# An antibody Fv against the loops of a flavin reductase

The binder covers a patch of loops on a Micromonosporaceae flavin reductase, where a short hydrophobic stretch lies between charged side chains.

Target: MRDGGLRSNTATGPGGGVLIPRTDHLPARPSWDCLVCERSWPCANAREQLAVQYARFPSGLAIYMVSTMYDAVEDLTAQGAPTPADLYERFLAWIA

Starting Fv: VH: QVQLQQSGPRLVRPSQTLSLTCAISGDSITATGNYWSWIRQSPSRGLEWLGKTMYHEYFLNDYAVSVKSRITVNPDTSRNQFTLQLNSVTPEDTALYYCARSVFGQFYFDIWGQGTLVTVSS VL: QSALTQPASVSGSPGQSITISCTGTSSDIGRSDQVSWYQQHPDKAPKVLLYEVNKRASGVSSRFSGSKSGNTASLTISGLQAEDQADYHCSSRADEGPFVFGGGTKLTVL

In silico complex, binder last:
């Protein structure tokens, strides 16, 4: 089993600090299922943890999730499978 | 050959904590990709997944929403076992309790314990 | 209350085929490729029969087959035998939750 580790998204927030995405609910690759709850990543717990972390920088979360969605699309279409229809709802729609 | 052996009391009083143990033989509780679950069965609710523990660098747990406020699953590497604790039980927690294994990427339980009927009554 | 709906009981005679349904939502069944079926004899733990809708677990007779259409998964048992008398449970991986189970179906072989 290969875990998918989170991609770092370097962004400067208030006060100049670097915001690194963090959640216990990591995606497994290439399936993009959560290693903990086994639901499609980002699972409800990952979404909640990331949304709280990025509460003051929602554009940073959007940038991170778009980048992550590209990684997921690459994995999910690797064996000639069609592009999933739910990508926007899965990766972006839940972002405030 | 992996086997799961259950133990624990069969009668628990309301408001107390239900505690059951599942001992694993033929595999390690820290084995990569294995998930160790508790499932219960009652006539009114059928089979109901309660929660699990799994090892990935450290132990991580996941619990069903219906019991999340009352449940703890405790892994024990030295005894190669995991324990269910369900707090503040009521007669509605009366059920046949199973421990079971699943493997990451396979969404079914391939190995089950023998079952423990737990009655919650005065 | 079970998340997946199964008939409470079904019956059949030896040699017949029977089908047990398992109905959920689009998130529980419709979009899920991870539907499983378990057989449970009295006083025994469940035993997996099928996984991924239609794949048989090791040692399971080809008389057991599975299918899915829309929001309904089906278990079909052909050539019904006395030892098939048991409870049958479906389960699925839902979009929003962990595992969900059906309420179970008691199969009686007449």
């Amino acid at each position: 089993m290969r875990d998918g580790g989170l991609r770092s998204n370097t962004a400067t927030g208030p006060g100049g600090g670097v915001l690194i995405p963090r959640t216990d609910h990591l995606p497994a690759r290439p399936s993009w299922d959560c290693l903990v709850c086994e639901r499609s990543w980002p699972c409800a717990n990952a979404r909640e943890q990331l949304a709280v972390q990025y509460a003051r920088f929602p554009s940073g979360l959007a940038i991170y999730m778009v980048s992550t969605m590209y990684d997921a699309v690459e994995d999910l279409t690797a064996q000639g499978a069609p592009t999933p229809a739910d990508l926007y709802e899965r990766f972006l729609a839940w972002i405030a | 050959q992996v086997q799961l052996q259950q133990s624990g009391p069969r009668l628990v009083r309301p408001s107390q904590t239900l505690s059951l143990t599942c001992a694993i033989s033929g595999d390690s509780i820290t084995a990569t990709g294995n998930y160790w679950s508790w499932i219960r069965q009652s006539p009114s609710r059928g089979l109901e997944w309660l929660g699990k523990t799994m090892y990935h660098e450290y132990f991580l747990n996941d619990y069903a929403v219906s019991v999340k406020s009352r449940i703890t699953v405790n892994p024990d590497t030295s005894r190669n076992q995991f324990t269910l604790q369900l707090n503040s039980v009521t007669p509605e927690d009366t059920a046949l309790y199973y421990c079971a294994r699943s493997v990451f990427g396979q969404f079914y339980f391939d190995i089950w314990g023998q079952g423990t009927l737990v009655t919650v009554s005065s | 209350q079970s998340a997946l709906t199964q008939p409470a009981s079904v019956s059949g005679s030896p040699g017949q085929s029977i089908t047990i349904s398992c109905t959920g939502t689009s998130s529980d069944i419709g979009r899920s490729d991870q539907v499983s079926w378990y057989q449970q004899h009295p006083d025994k733990a469940p035993k997996v029969l099928l996984y991924e809708v239609n794949k048989r677990a090791s040692g399971v007779s080809s008389r057991f087959s599975g299918s899915k259409s829309g929001n309904t998964a089906s278990l079909t048992i052909s050539g019904l035998q006395a030892e098939d008398q048991a409870d049958y449970h479906c389960s699925s991986r839902a979009d929003e939750g962990p595992f969900v189970f059906g309420g179970g179906t008691k199969l009686t072989v007449l």

All structures and outcomes here are computed rather than measured. Binder residues carry H: or L: for the heavy or light chain, each numbered sequentially, and target residues have no prefix. The starting Fv is the first lead.

## R to W at position L:93

Swapping R to W at position L:93 yields a binder predicted to grip less firmly than the current lead. The CDR-L3 arginine forms a salt bridge with D33, hydrogen-bonds to the E38 backbone and lies against the like-charged R39. Tryptophan cannot supply that bridge, and the variant has no reliable pose.

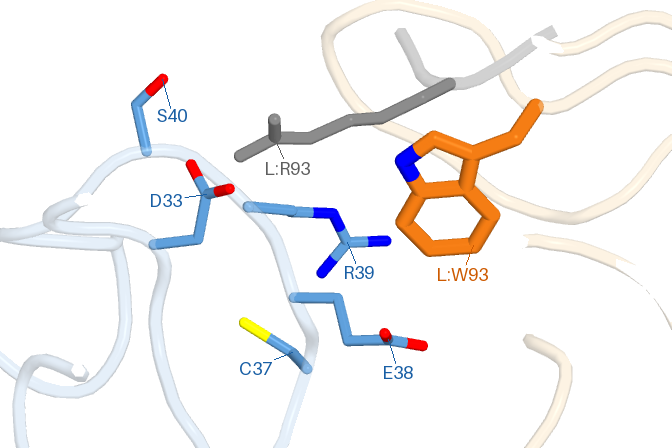
R to W at position L:93, with the old side chain gray, the new one orange, and target residues D33 and C37 to S40 blue. Each close-up shows one of several predicted models, with close polar atoms joined by dashes; the text goes by what most predictions agree on, which may be fewer bonds.

## R to Q at position L:93

The predicted consequence of R to Q at position L:93 is weakened binding. Glutamine can still donate hydrogen bonds, so polarity alone seems a poor substitute for a positive charge beside D33, although its placement is uncertain.

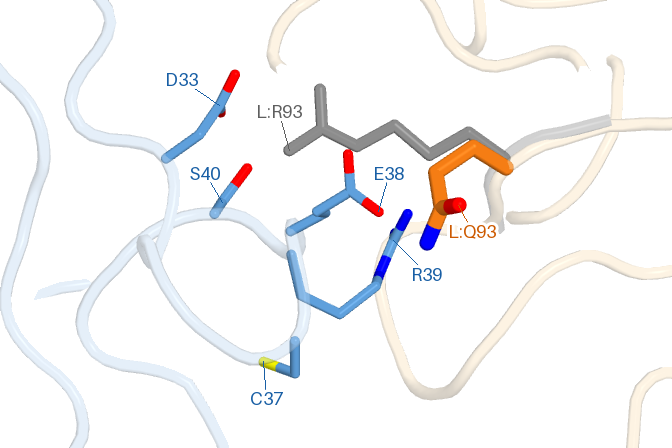
R to Q at position L:93, overlaid on the lead's pose near D33, E38 and R39.

## Y to D at position H:35

The variant with Y to D at position H:35 looks like a worse binder in the model. This CDR-H1 tyrosine hydrogen-bonds to the backbone of target L35 and rests against E38. No dependable pose emerges, but aspartate is probably too short for that bond and may repel E38.

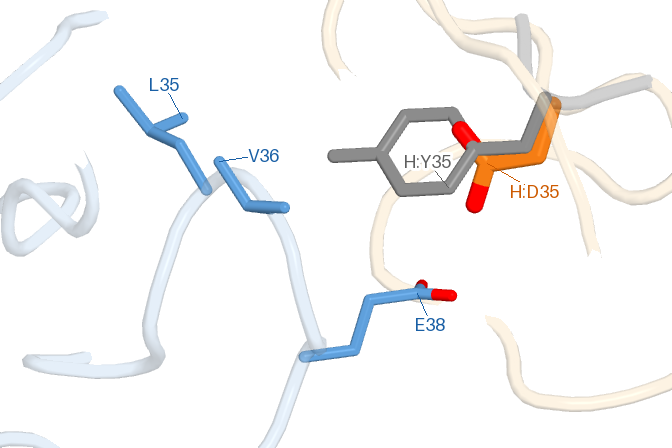
Y to D at position H:35, overlaid on the lead's pose near target L35, V36 and E38.

## R to D at position L:93 and G to Y at position L:97

With R to D at position L:93 and G to Y at position L:97, binding is expected to deteriorate. An acid replaces the partner of D33, and a bulky ring replaces a glycine whose backbone bonds to R39. Either could hurt, and the new contacts are unresolved.

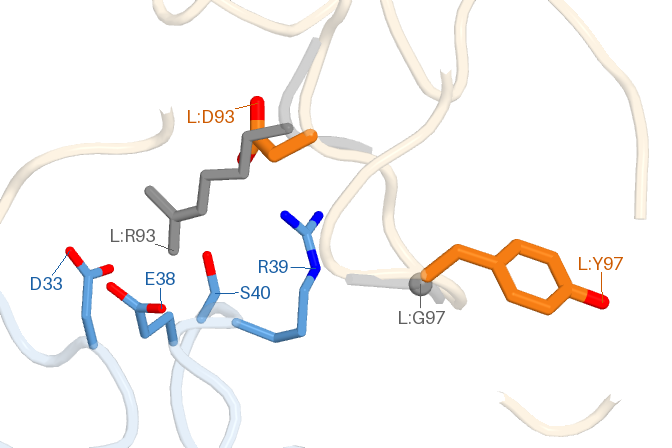
R to D at position L:93 and G to Y at position L:97, overlaid on the lead's pose near D33 and R39.

## F to H at position H:107 and A to Q at position L:94

As a result of F to H at position H:107 and A to Q at position L:94, predicted affinity is lost. In the current lead, the CDR-H3 phenylalanine leans on E38 and the alanine backbone bonds to R39. Both replacements are more polar, but the pose is unclear and neither can be singled out.

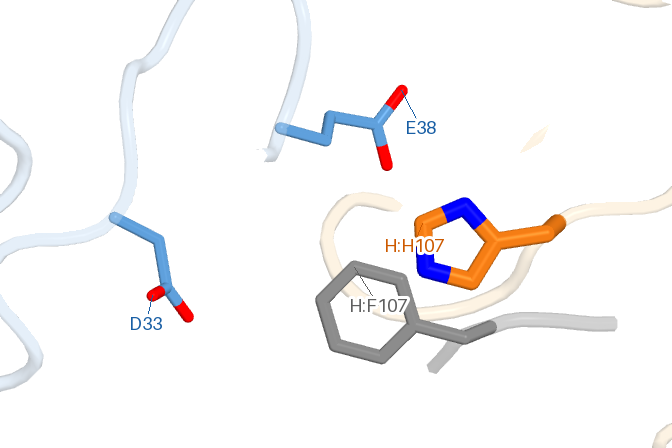
F to H at position H:107, with D33 and E38.

## Y to I at position H:35 and F to E at position H:107

With Y to I at position H:35 and F to E at position H:107, modelled affinity holds steady. Isoleucine loses the bond to target L35 and only grazes E38, while glutamate brings a like charge near E38. L:G97 also releases R39.

Other changes may compensate: L:R93 trades its E38 backbone bond for a salt bridge with that residue, H:L60 reaches target L35, and H:F104 reaches C34. The swaps are not kept.

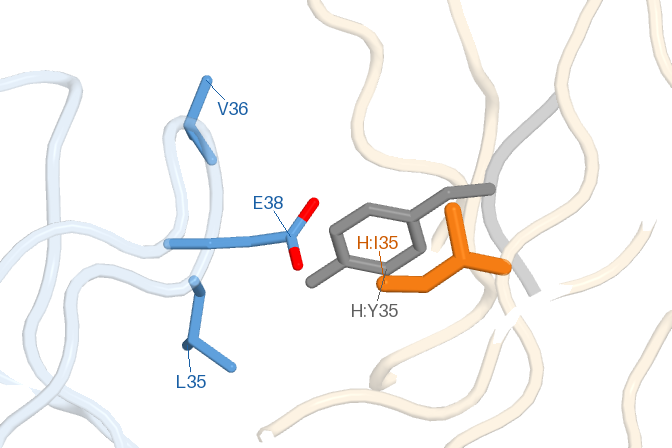
Y to I at position H:35, with target L35, V36 and E38.

## T to L at position H:32 and Y to E at position H:35

Swapping T to L at position H:32 and Y to E at position H:35 gives a looser predicted grip. The threonine only brushes M1, so exchanging the tyrosine for an acid beside E38 is the likelier cause, though there is no trustworthy pose to check.

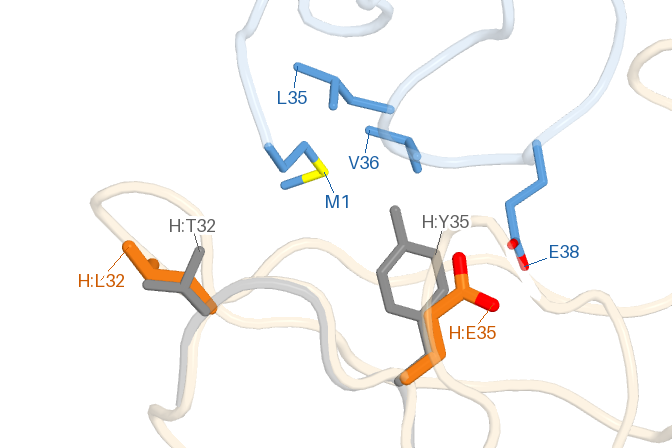
T to L at position H:32 and Y to E at position H:35, overlaid on the lead's pose near target M1, L35 and E38.

## R to L at position L:93

The computed consequence of R to L at position L:93 is weaker binding. Leucine offers hydrocarbon bulk but nothing for D33 or the E38 backbone. Its position is undetermined, but packing alone appears insufficient here.

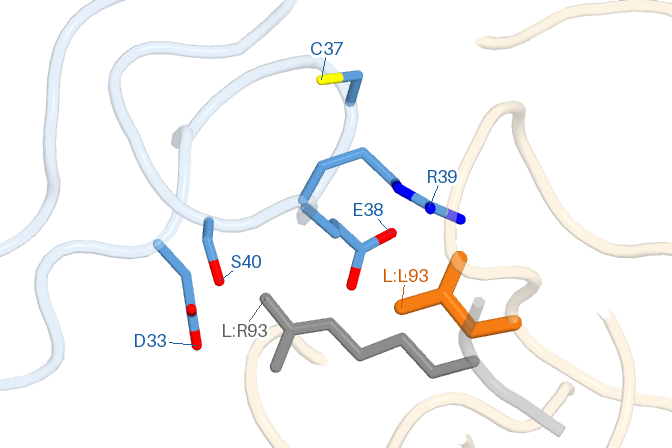
R to L at position L:93, with D33 and C37 to S40.

## R to S at position L:93

The variant with R to S at position L:93 looks like a weaker binder in the prediction, with no settled pose. Small, large, polar and hydrophobic replacements all fall short, which points to arginine's charge and reach. The starting Fv remains the current lead.

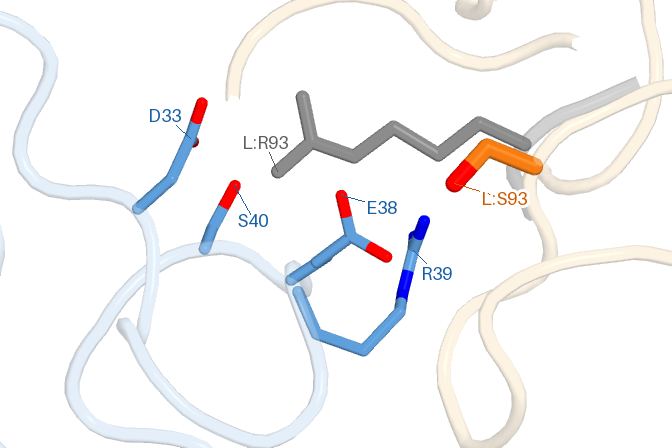
R to S at position L:93, overlaid on the lead's pose near D33, E38 and R39.

## E to D at position H:57 and A to S at position L:94

With E to D at position H:57 and A to S at position L:94, binding is expected to improve. Neither acid at H:57, in CDR-H2, touches the target steadily. L:94 and L:G97 lose their backbone bonds to R39 while L:E96 gains one, suggesting a shift in CDR-L3. These contacts do not readily explain the gain. Both swaps enter the current lead.

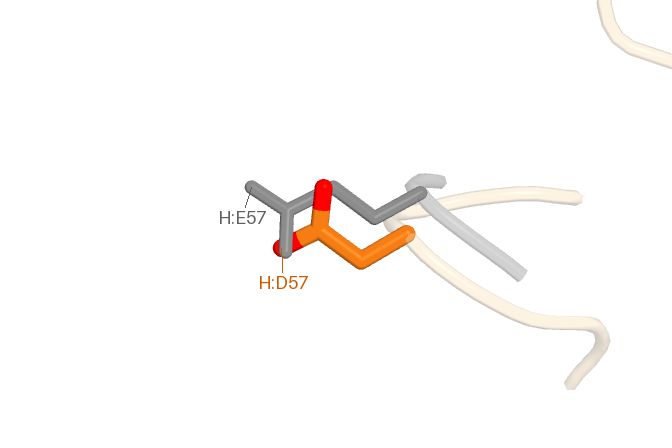
E to D at position H:57, with no target residue close enough to draw.

## M to E at position H:54 and D to Y at position L:95

As a result of M to E at position H:54 and D to Y at position L:95, much predicted affinity is lost. The methionine lightly touches target L35 and V36, and the aspartate now just skims R39. A charge beside that hydrophobic pair may be costly, or tyrosine may disturb CDR-L3; the model cannot place either.

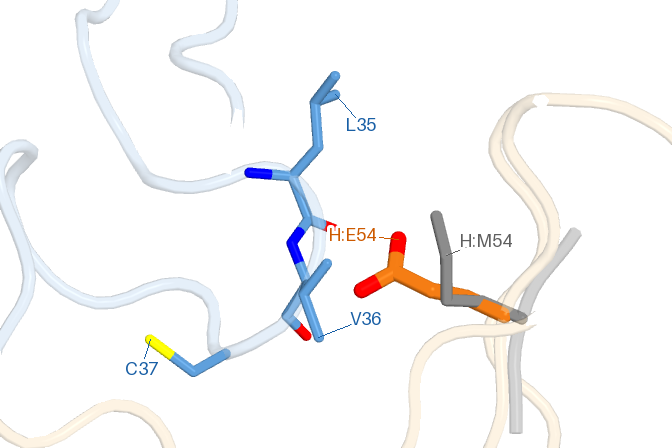
M to E at position H:54, overlaid on the lead's pose near target L35, V36 and C37.

## K to R at position H:52 and R to Q at position L:93

With K to R at position H:52 and R to Q at position L:93, modelled affinity falls sharply. The CDR-H2 lysine bridges to E38 and bonds to the V36 backbone, so the partners of both E38 and D33 change, leaving no credible pose. The glutamine is unfavorable alone, so the effect of H:R52 stays unknown.

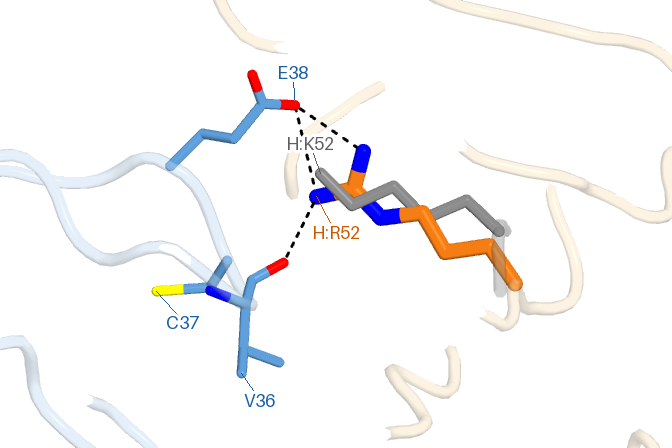
K to R at position H:52, with V36, C37 and E38.

## G to D at position L:97

Swapping G to D at position L:97 yields a binder predicted to grip more firmly. Where glycine hardly reaches R39, aspartate forms a salt bridge, the likely source of the gain. H:K52 also moves its backbone bond from V36 to C37 and packs there, while H:M54 settles against V36. This becomes the current lead.

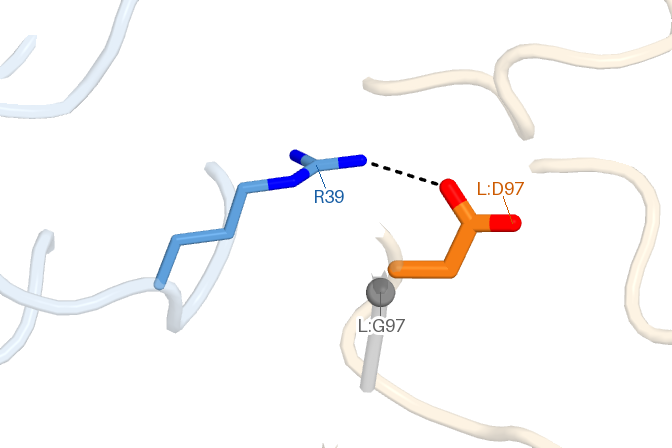
G to D at position L:97, with R39.

## T to E at position H:32 and R to S at position L:93

The predicted consequence of T to E at position H:32 and R to S at position L:93 is greatly weakened binding. Serine gives up the D33 bridge and the E38 backbone bond, and H:32 goes from no steady contact to placing an acid near D3. Both plausibly hurt. H:K52 slips from C37 back to V36, H:M54 loses its V36 packing, and a backbone bond from L:D95 to R39 does not make up the difference.

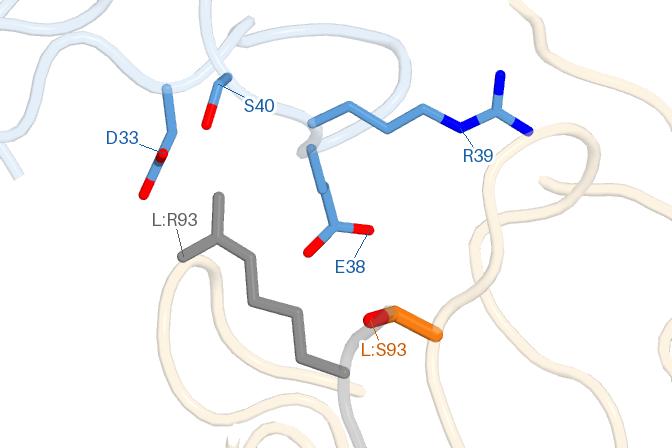
R to S at position L:93, with D33, E38, R39 and S40.

## Y to F at position H:35 and F to D at position H:107

The variant with Y to F at position H:35 and F to D at position H:107 looks far worse in the model, and its pose is doubtful. Phenylalanine lacks the hydroxyl to bond to target L35, and aspartate may repel E38. Yet isoleucine with glutamate is tolerated in the starting Fv, so those arguments are incomplete; side-chain shape or the changed background may matter.

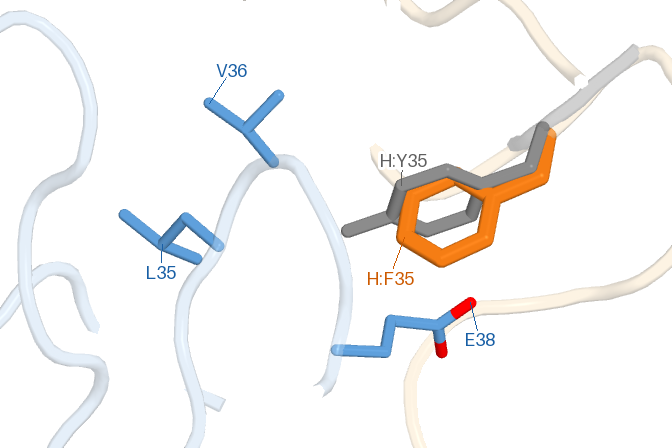
Y to F at position H:35, overlaid on the lead's pose near target L35, V36 and E38.

## S to Y at position L:32 and E to D at position L:96

With S to Y at position L:32 and E to D at position L:96, predicted binding improves. The CDR-L1 tyrosine grazes S40, where serine has no steady contact, and L:96 keeps its backbone bond to R39. L:R93 takes over from L:R31 in hydrogen-bonding to S40, and H:F104 gains packing against D33. The benefit may be indirect and cannot be assigned to either swap. Both are carried forward.

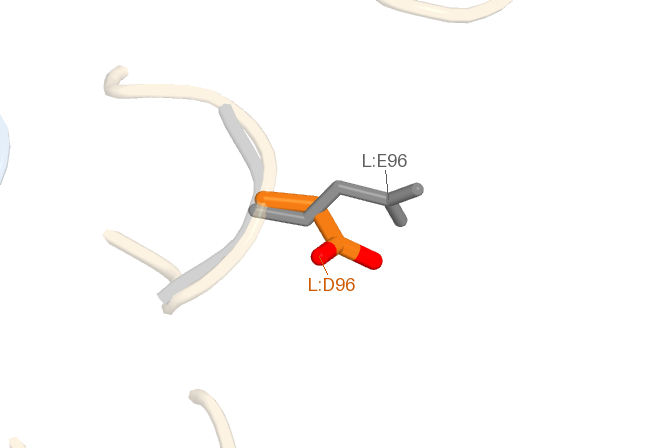
E to D at position L:96, with no target residue close enough to draw.

## D to V at position L:96

After D to V at position L:96, predicted affinity is neither gained nor lost. Valine keeps the bond to R39, which comes from the backbone, probably explaining why the side chain matters little. The current lead retains aspartate.

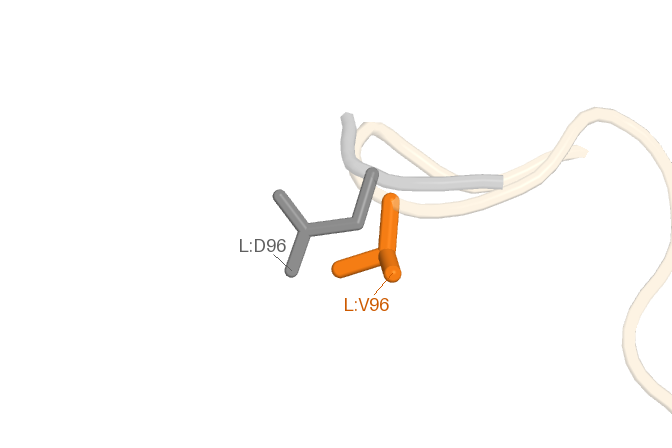
D to V at position L:96, with no target residue near enough to show.

## Y to W at position H:35 and D to R at position L:97

With Y to W at position H:35 and D to R at position L:97, computed affinity drops steeply. Arginine replaces the salt-bridge partner of R39 with a like charge, and tryptophan may crowd the spot where tyrosine bonds to target L35 and nestles between it and E38. The geometry is uncertain and the two effects cannot be separated.

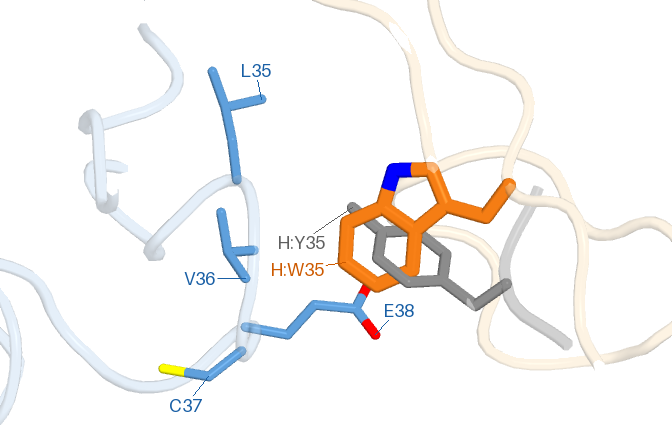
Y to W at position H:35, with target L35 to E38.

## What this target wants from a binder

The best design is predicted to bind far better than the start. It carries E to D at position H:57, S to Y at position L:32, A to S at position L:94, E to D at position L:96 and G to D at position L:97.

Final Fv: VH: QVQLQQSGPRLVRPSQTLSLTCAISGDSITATGNYWSWIRQSPSRGLEWLGKTMYHDYFLNDYAVSVKSRITVNPDTSRNQFTLQLNSVTPEDTALYYCARSVFGQFYFDIWGQGTLVTVSS VL: QSALTQPASVSGSPGQSITISCTGTSSDIGRYDQVSWYQQHPDKAPKVLLYEVNKRASGVSSRFSGSKSGNTASLTISGLQAEDQADYHCSSRSDDDPFVFGGGTKLTVL

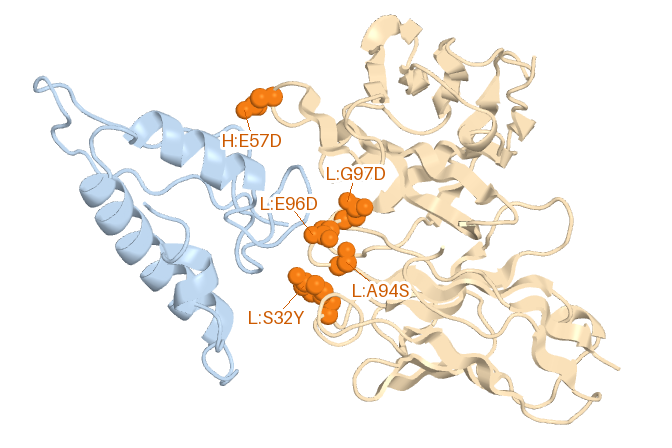
The final complex, with the target pale blue, the binder pale orange and side chains that differ from the start as orange spheres.

The predictions favor matched charges along the target loop: arginine at L:93 for D33, aspartate at L:97 for R39, and lysine at H:52 for E38, although only the first two are tested alone. H:D62 gives R39 another salt bridge.

Around these, the favored design keeps aromatic and hydrophobic cover. H:Y35 bonds to the backbone of target L35 and joins H:F107 against E38, H:M54 and H:L60 cover V36, and H:F104 spans M1, A28, D33, L35 and E38. At the edge, H:H56 and H:Y58 hydrogen-bond to D3 and D24. L:96 works through its backbone and accepts either aspartate or valine.

The predictions argue against replacing L:R93 or putting an acid at H:35. More tentatively, from paired swaps, they disfavor an acid at H:54 and a positive charge at L:97.